Engineer: The target is a VOC family protein from Bacillus: MNILAVVPRLYVSDLQTHLEFYKILLEQETPHEFQMNGTHVIRFTNLLLIEELNETIKNHVAATIVIDDLNEVRKLILNYNGVMITEPIQVPTGIKMIVRHPDGNIIEYIEPTLK

The starting antibody Fv, with VH and VL each numbered sequentially, is: VH: QVQLQQSGPRLVRPSQTLSLTCAISGDSITSSLVAWSWIRQSPSRGLEWLGRTFYKDKWNNYYAVSVKSRITVNPDTSRNQFTLQLNSVTPEDTALYYCARQKQDDLGGSYFDYWGQGTLVTVSS VL: QSALTQPASVSGSPGQSITISCTGTSSDGVFYNYVSWYQQHPDKAPKVLLYDVSKRPSGVSSRFSGSKSGNTASLTISGLQAEDQADYHCSSKDFNDLSVFGGGTKLTVL

Computed backbone of the complex, before any changes:
Amino acid sequence: MNILAVVPRLYVSDLQTHLEFYKILLEQETPHEFQMNGTHVIRFTNLLLIEELNETIKNHVAATIVIDDLNEVRKLILNYNGVMITEPIQVPTGIKMIVRHPDGNIIEYIEPTLK
Amino acid sequence: QVQLQQSGPRLVRPSQTLSLTCAISGDSITSSLVAWSWIRQSPSRGLEWLGRTFYKDKWNNYYAVSVKSRITVNPDTSRNQFTLQLNSVTPEDTALYYCARQKQDDLGGSYFDYWGQGTLVTVSS
Amino acid sequence: QSALTQPASVSGSPGQSITISCTGTSSDGVFYNYVSWYQQHPDKAPKVLLYDVSKRPSGVSSRFSGSKSGNTASLTISGLQAEDQADYHCSSKDFNDLSVFGGGTKLTVL
């Protein structure tokens, strides 16, 4: 048995409002937009955005994203009115930060030490 | 193989400074991907993480909120060891003290893979 | 009072499976995908059993398994043996990278 993909899901209340943010973050300009049983969905190669019209406060980390430039992500988050839950923190394996995306999802970002 | 050897006094008077040393063999205190922690254990509080130090471009220190005002963890690269200093001790600081290596994984998790033998420190007059 | 709540004790008979929980609260700022588990026999230092919820270091029996749901992590010991009688501790990190431990669970093998 071979695993062909693992695609995490994020839930947002308004897909179109946040679409440009995710295109820039994931560097993907043409994600696949579709509906499943009346639910709007946008699929990126490595992320599935699902529309959930009920606004809820999210307190759990939804995903960890490993990135090569944490400062570029920090700038993007702030430019789109996201919030830094923590500033960058040194750890033995790199630098990490916890952010709230503009859509309310909490994400951990890790920039590993180059090897 | 990594071994952690603890030393230090077992009896400390109230208001004084508790000081313990952890000597490292089989690894370097500046080794990448790891941190060096102090943890204590008492019947009333169980295991309690106190703080860590690690080297990455410079020495980085993180301390538990409950002891942050009183604790220092000092690395000593020439002796390949690290010390715990806990100021202004009270009988509430009586505990079995451990040093441990805290291994960091690639996804941001960590765990304590090597532990010292433990040092029971009693704080009383 | 620890940030992570464990039952004070659990018991089981040889050959059975038991589960030990490690529970926080929904807004405590603790990572539940980074929970690690430790076994501690009397007068011994703790020994790691699992990290990142379910990963076993080399040399740890496959009888030890882990899972999580929301703000609860669980350690399951299958095929319970007399030597499993020990204290069990969970640990993780908060969002500020500070480590926390659960209160500990005494496992008695009947």

Analyst: Every structure and every effect on binding here is a computer prediction, not a measurement.

Engineer: What happens with VH K56A and VL F95I together?

Analyst: Predicted binding is greatly reduced compared with the starting design, our reference. There, VH Lys56 in CDR-H2 hydrogen-bonds to target Gln90 and rests against Gly94, while VL Phe95 in CDR-L3 lies on target Val61 and Ile98. Alanine cannot make that side-chain bond, and isoleucine lacks the broad ring. The candidate cannot be placed reliably on the target, and either replacement could contribute.

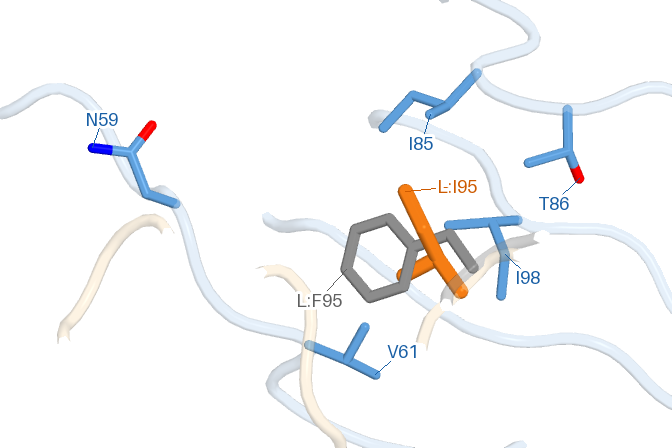
VL F95I, with the old side chain in gray, the new one in orange and target residues, including Val61 and Ile98, in blue. The close-ups each come from a single predicted structure, whose polar contacts are dashed; a bond that most other predictions lack is treated as absent in the text.

Engineer: How does VH V34Y, in CDR-H1, compare?

Analyst: Predicted binding is essentially unchanged, so the reference stays. Valine only grazes target Pro92, and the much larger tyrosine does no more. Elsewhere, VL Tyr32 gains contact with target His60 while VH Leu33 loses contact with target Thr93, changes that may offset each other.

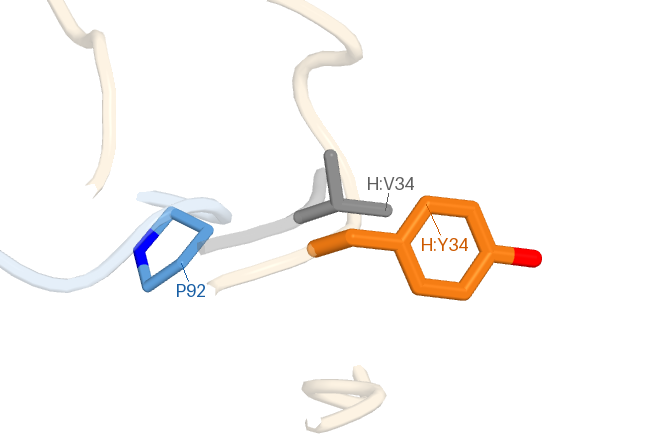
VH V34Y beside target Pro92.

Engineer: And VH F54L paired with VL N96Y?

Analyst: Computed binding goes down sharply. In the reference, VH Phe54 in CDR-H2 spreads across target Gln90, Val91 and Pro92, whereas VL Asn96 in CDR-L3 just brushes target Thr86 and Ile89. Leucine may cover that stretch less well than a flat ring, or tyrosine may crowd its neighbours. With no trustworthy structure for the candidate, both remain possible.

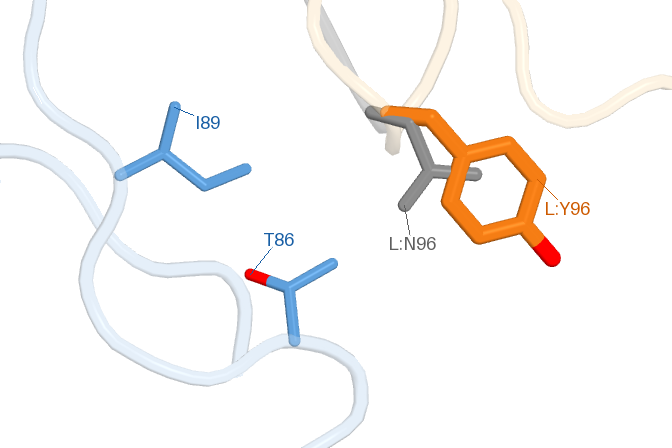
VL N96Y near target Thr86 and Ile89, overlaid on the reference pose.

Engineer: What about VH F54V with VL F31R?

Analyst: Predicted affinity falls steeply, and the binding arrangement becomes uncertain. Valine offers much less surface to target Gln90 through Pro92. VL Phe31, in CDR-L1, normally sits against target Val61, Ile98 and Glu108. Arginine could in principle pair with the glutamate, but it would also bring a charge beside two hydrophobic residues. The two effects cannot be separated here.

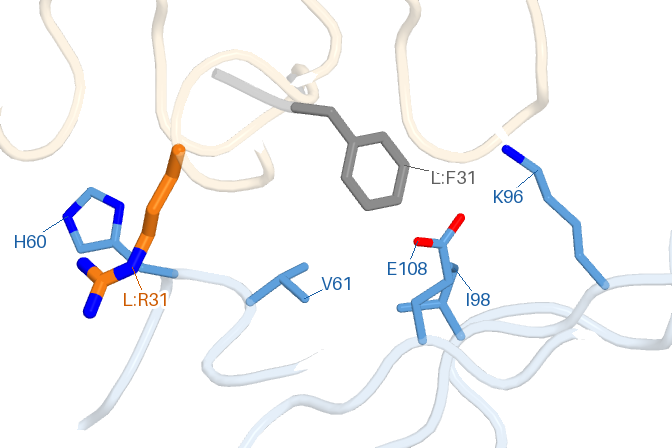
VL F31R superimposed on the reference pose, with target Val61, Ile98 and Glu108.

Engineer: Suppose we combine VH L107I and VL D97V.

Analyst: That is expected to hurt a great deal. VL Asp97, in CDR-L3, forms a salt bridge with target Lys96, which uncharged valine cannot keep. VH Leu107, in CDR-H3, only skims target Thr64, Val66, Glu108 and Ile110. Losing the charge pair is a plausible cause, though isoleucine's branching near the backbone could also matter, and there is no dependable complex to inspect.

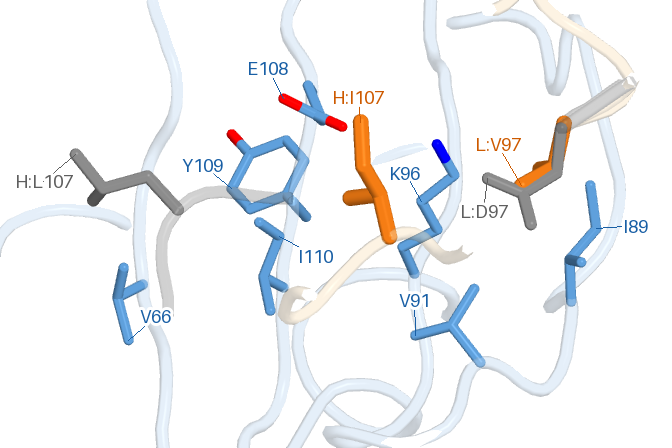
VH L107I and VL D97V mapped onto the reference pose, near target Val66, Lys96, Glu108 and Ile110.

Engineer: How do VH F54M and VH N60S fare, both in CDR-H2?

Analyst: Predicted binding is strongly reduced, with no clear docking position. Methionine is hydrophobic but flexible, and may not replace the ring lying over target Gln90, Val91 and Pro92. VH Asn60 has only marginal contact with target Gln90. All three candidates lacking VH Phe54 do poorly, which suggests the ring matters, although each carries a second replacement.

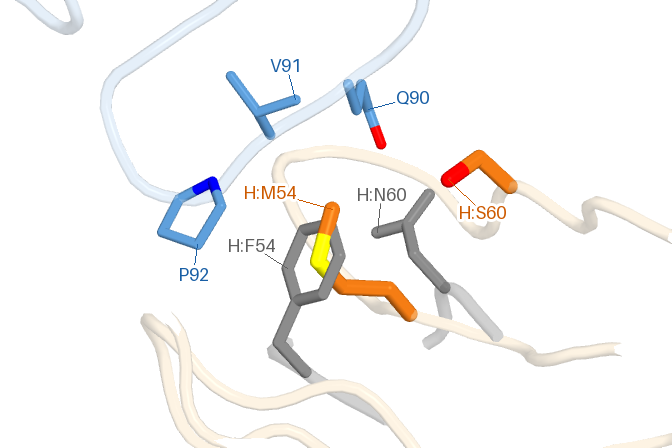
VH F54M and VH N60S alongside target Gln90, Val91 and Pro92.

Engineer: What comes of VH V34S plus VL S26F?

Analyst: Computed binding drops a long way, and the contacts do not explain why. VH Val34 hardly reaches target Pro92, and VL Ser26, in CDR-L1, is at the fringe of target Asn59 and His60. A change in loop shape is conceivable, but the candidate's placement is too uncertain to tell.

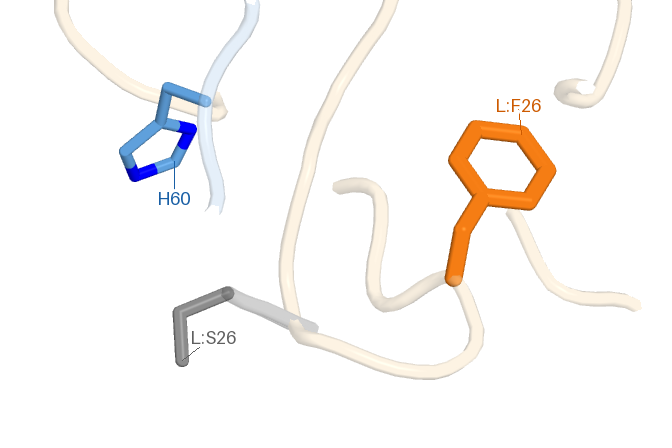
VL S26F next to target His60, laid over the reference pose.

Engineer: What does VL F31Y do alone?

Analyst: Predicted affinity falls heavily, and no convincing complex emerges. Tyrosine adds just a hydroxyl to the ring that meets target Val61, Ile98 and Glu108. My inference is that this largely hydrophobic spot lacks room or a suitably placed partner for a polar tip. That would also fit the candidate with arginine here.

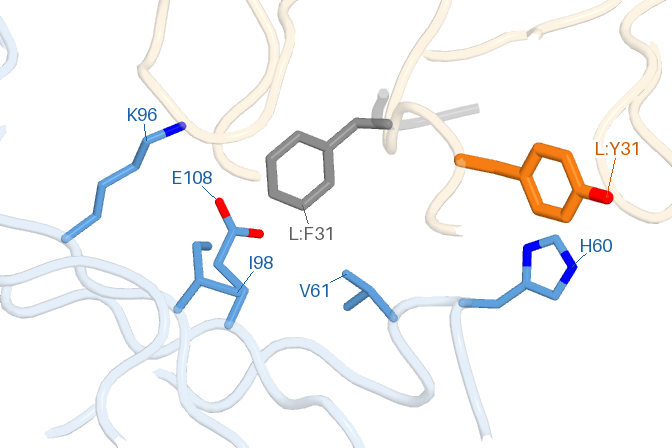
VL F31Y placed on the reference pose among target Val61, Ile98 and Glu108.

Engineer: And VL F95I by itself?

Analyst: Predicted binding is reduced, though less severely than when VH K56A accompanies it. Isoleucine's own contacts cannot be read with confidence. Since it is also hydrophobic, the loss suggests that target Val61 and Ile98 favor phenylalanine's reach or flat shape. The larger drop for the pair hints that VH Lys56 contributes too.

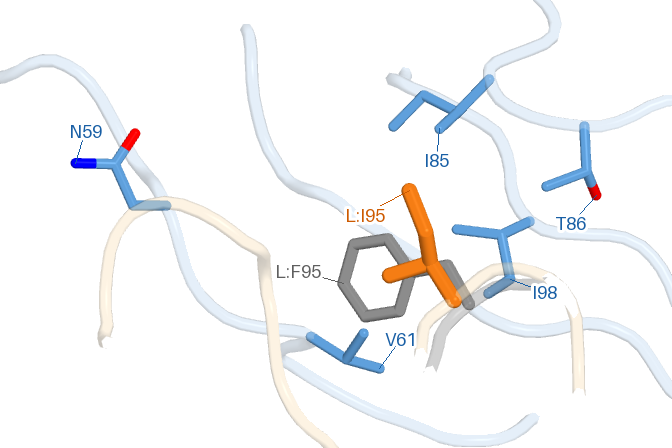
VL F95I facing target Val61, Ile85 and Ile98.

Engineer: Where does VH Q104E with VL F95S land?

Analyst: Computed binding goes far below the reference, without a settled pose. VH Gln104, in CDR-H3, lies against target Val91, Pro92 and Thr93, none of which offers a positive charge to balance glutamate. Serine at VL 95 meanwhile removes the ring from target Val61 and Ile98. Both could be costly, and their shares are unknown.

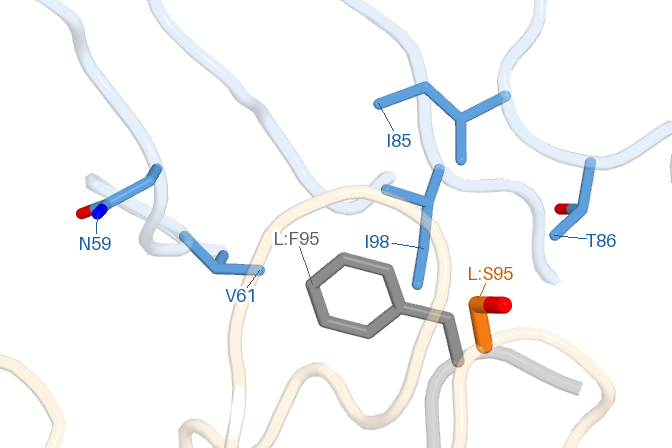
VL F95S with target Val61, Ile85 and Ile98.

Engineer: What if the only replacement is VL F95A?

Analyst: It is expected to hurt badly. Alanine leaves a methyl group where the ring meets target Val61 and Ile98, and the Fv no longer has a well-defined position. Isoleucine's milder loss fits the idea that hydrophobic bulk does part of the job here and the full ring does more.

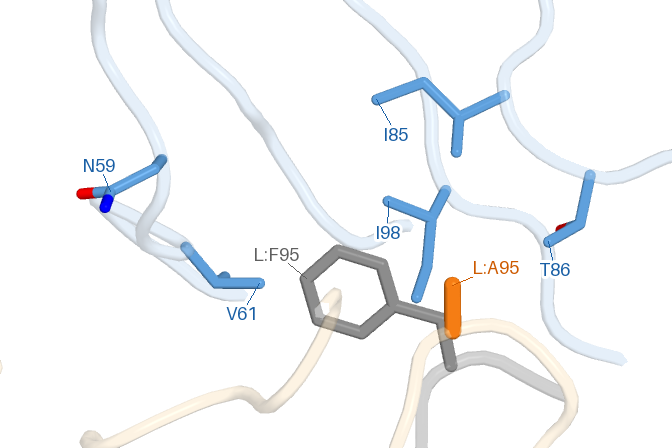
VL F95A opposite target Val61, Ile85 and Ile98.

Engineer: How about VH D106T and VH G108S, both in CDR-H3?

Analyst: Predicted binding is improved, and this candidate becomes the reference. VH Gly108 scarcely touches the target, but serine rests against target Lys96 and hydrogen-bonds to Glu108. VH 106 stays peripheral, trading a faint contact with target Ile110 for one with Thr93. Between them, VH Leu107 now packs against target Ile110 and bonds through its backbone to Thr93. VH Lys56 also gains packing on target Gln90. A small hydroxyl seems well suited to the target's charged pair, but neither replacement is tested alone, so the gain belongs to both together.

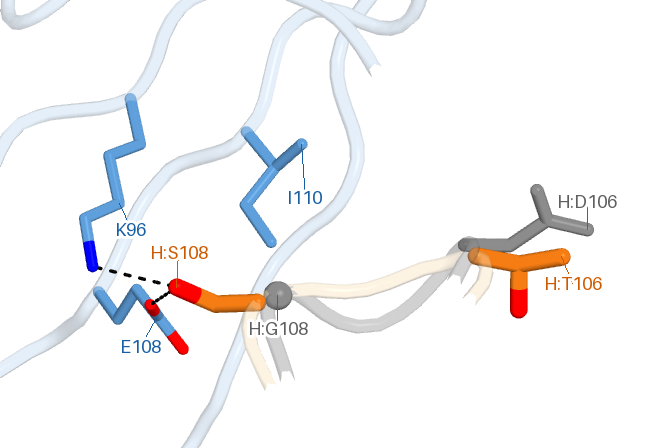
VH G108S and VH D106T near target Lys96, Glu108 and Ile110.

Engineer: From that reference, what does VH T106P do?

Analyst: Predicted affinity falls sharply, and the pose becomes unreliable. Threonine's slight contact with target Thr93 does not account for that. Proline restricts the backbone and removes its amide hydrogen, so it may distort the loop that presents VH Leu107 and Ser108.

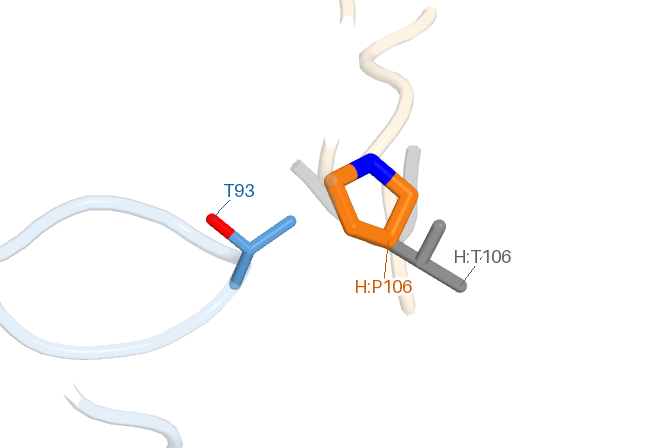
VH T106P beside target Thr93.

Engineer: What is the effect of VH Q104Y?

Analyst: Computed binding goes up substantially, making this the new reference. Glutamine contacts target Pro92 and Thr93 in the preceding reference, whereas tyrosine lies on Val91 and Pro92. An aromatic face probably suits those nonpolar side chains better than an amide does. Other contacts shift too: VH Lys56 gives up packing on target Gln90 but gains hydrogen bonds to the backbone of Val91 and Gly94, and VH Leu107 reaches target Thr64.

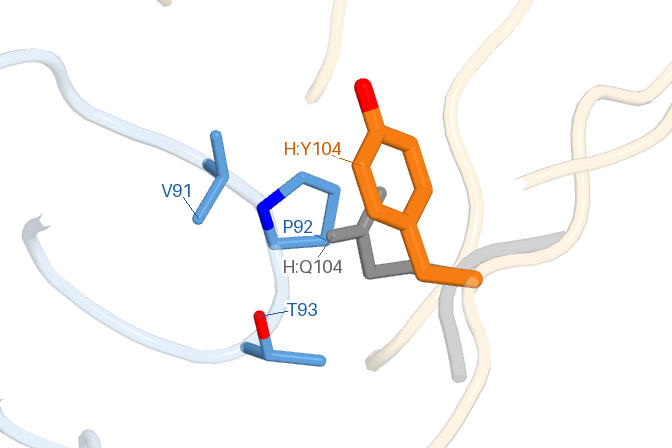
VH Q104Y with target Val91, Pro92 and Thr93.

Engineer: What follows from VL D97N?

Analyst: Predicted binding is much reduced, with no reliable placement. The reference aspartate touches target Val91 and Lys96 and forms a salt bridge with the lysine. Asparagine is nearly the same size but neutral, so charge appears to be what counts, in keeping with the earlier candidate carrying valine here.

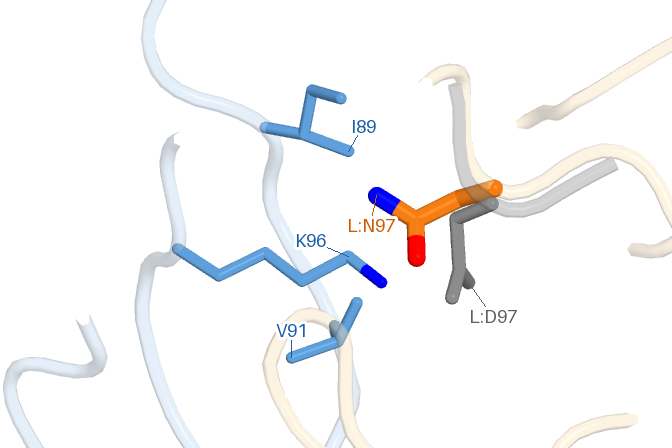
VL D97N overlaid on the reference pose, near target Ile89, Val91 and Lys96.

Engineer: And VH K56L together with VH Y104L?

Analyst: The pair is expected to hurt severely. Leucine cannot reproduce the hydrogen bonds from VH Lys56 to target Gln90 and the backbone of Val91 and Gly94. At VH 104, it removes the aromatic face from target Val91 and Pro92. The modelled complex is doubtful, and neither replacement can be singled out.

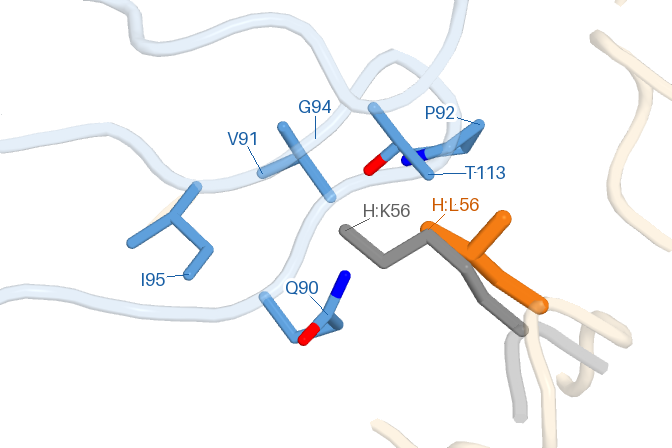
VH K56L among target Gln90, Val91, Pro92 and Gly94.

Engineer: How does VL Y34N, in CDR-L1, turn out?

Analyst: Computed binding goes down. Tyrosine both leans on and hydrogen-bonds to target Glu108, while asparagine, probably too short, keeps no consistent target contact. VH Leu107 also loses its packing on target Thr64 and Ile110, and VH Ser108 loses a hydrogen bond to target Lys96. This suggests the VL tyrosine helps position CDR-H3.

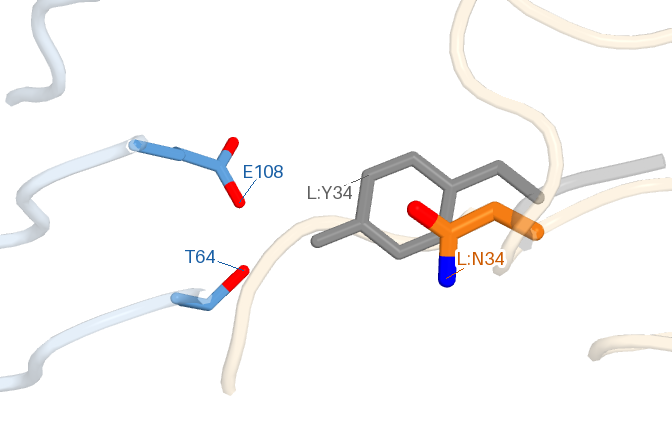
VL Y34N near target Thr64 and Glu108.

Engineer: Which candidate is best overall?

Analyst: The one carrying VH Q104Y, D106T and G108S, which has a confidently modelled interface and far better predicted binding than the start: VH: QVQLQQSGPRLVRPSQTLSLTCAISGDSITSSLVAWSWIRQSPSRGLEWLGRTFYKDKWNNYYAVSVKSRITVNPDTSRNQFTLQLNSVTPEDTALYYCARQKYDTLSGSYFDYWGQGTLVTVSS VL: QSALTQPASVSGSPGQSITISCTGTSSDGVFYNYVSWYQQHPDKAPKVLLYDVSKRPSGVSSRFSGSKSGNTASLTISGLQAEDQADYHCSSKDFNDLSVFGGGTKLTVL

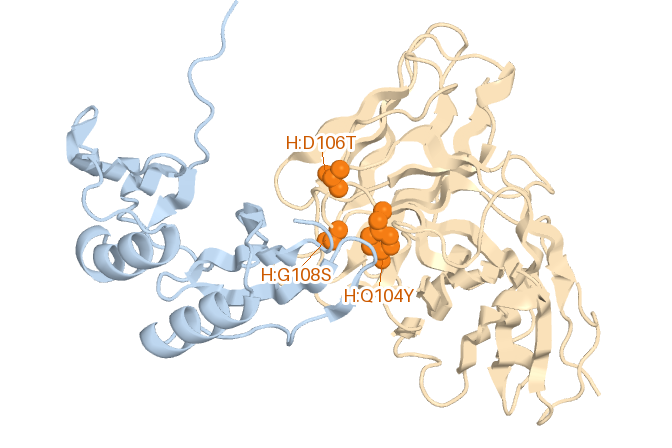
The whole final complex, with the target in pale blue, the binder in pale orange and the side chains that differ from the start as orange spheres.

Engineer: So what does this target want from a binder?

Analyst: The predictions favor aromatic rings on two patches. VL Phe31 and Phe95 cover target Val61 and Ile98, while VH Tyr104 and Phe54 cover target Val91 and Pro92, though the evidence for VH Phe54 comes only from paired replacements.

Around those rings, they favor specific polar partners: a negative charge at VL 97 for target Lys96, tyrosine at VL 34 for target Glu108, and probably lysine at VH 56 for target Gln90 and the nearby backbone. In CDR-H3, VH Thr106 and Ser108 are favored as a pair, with the serine bonding to target Lys96 and Glu108 and VH Leu107 resting on target Thr64 and Ile110.

They argue against shrinking the rings, adding a polar tip at VL 31, neutralizing VL 97 or putting proline at VH 106. Even replacements that look conservative, such as phenylalanine to tyrosine or aspartate to asparagine, can carry a large predicted cost on this surface.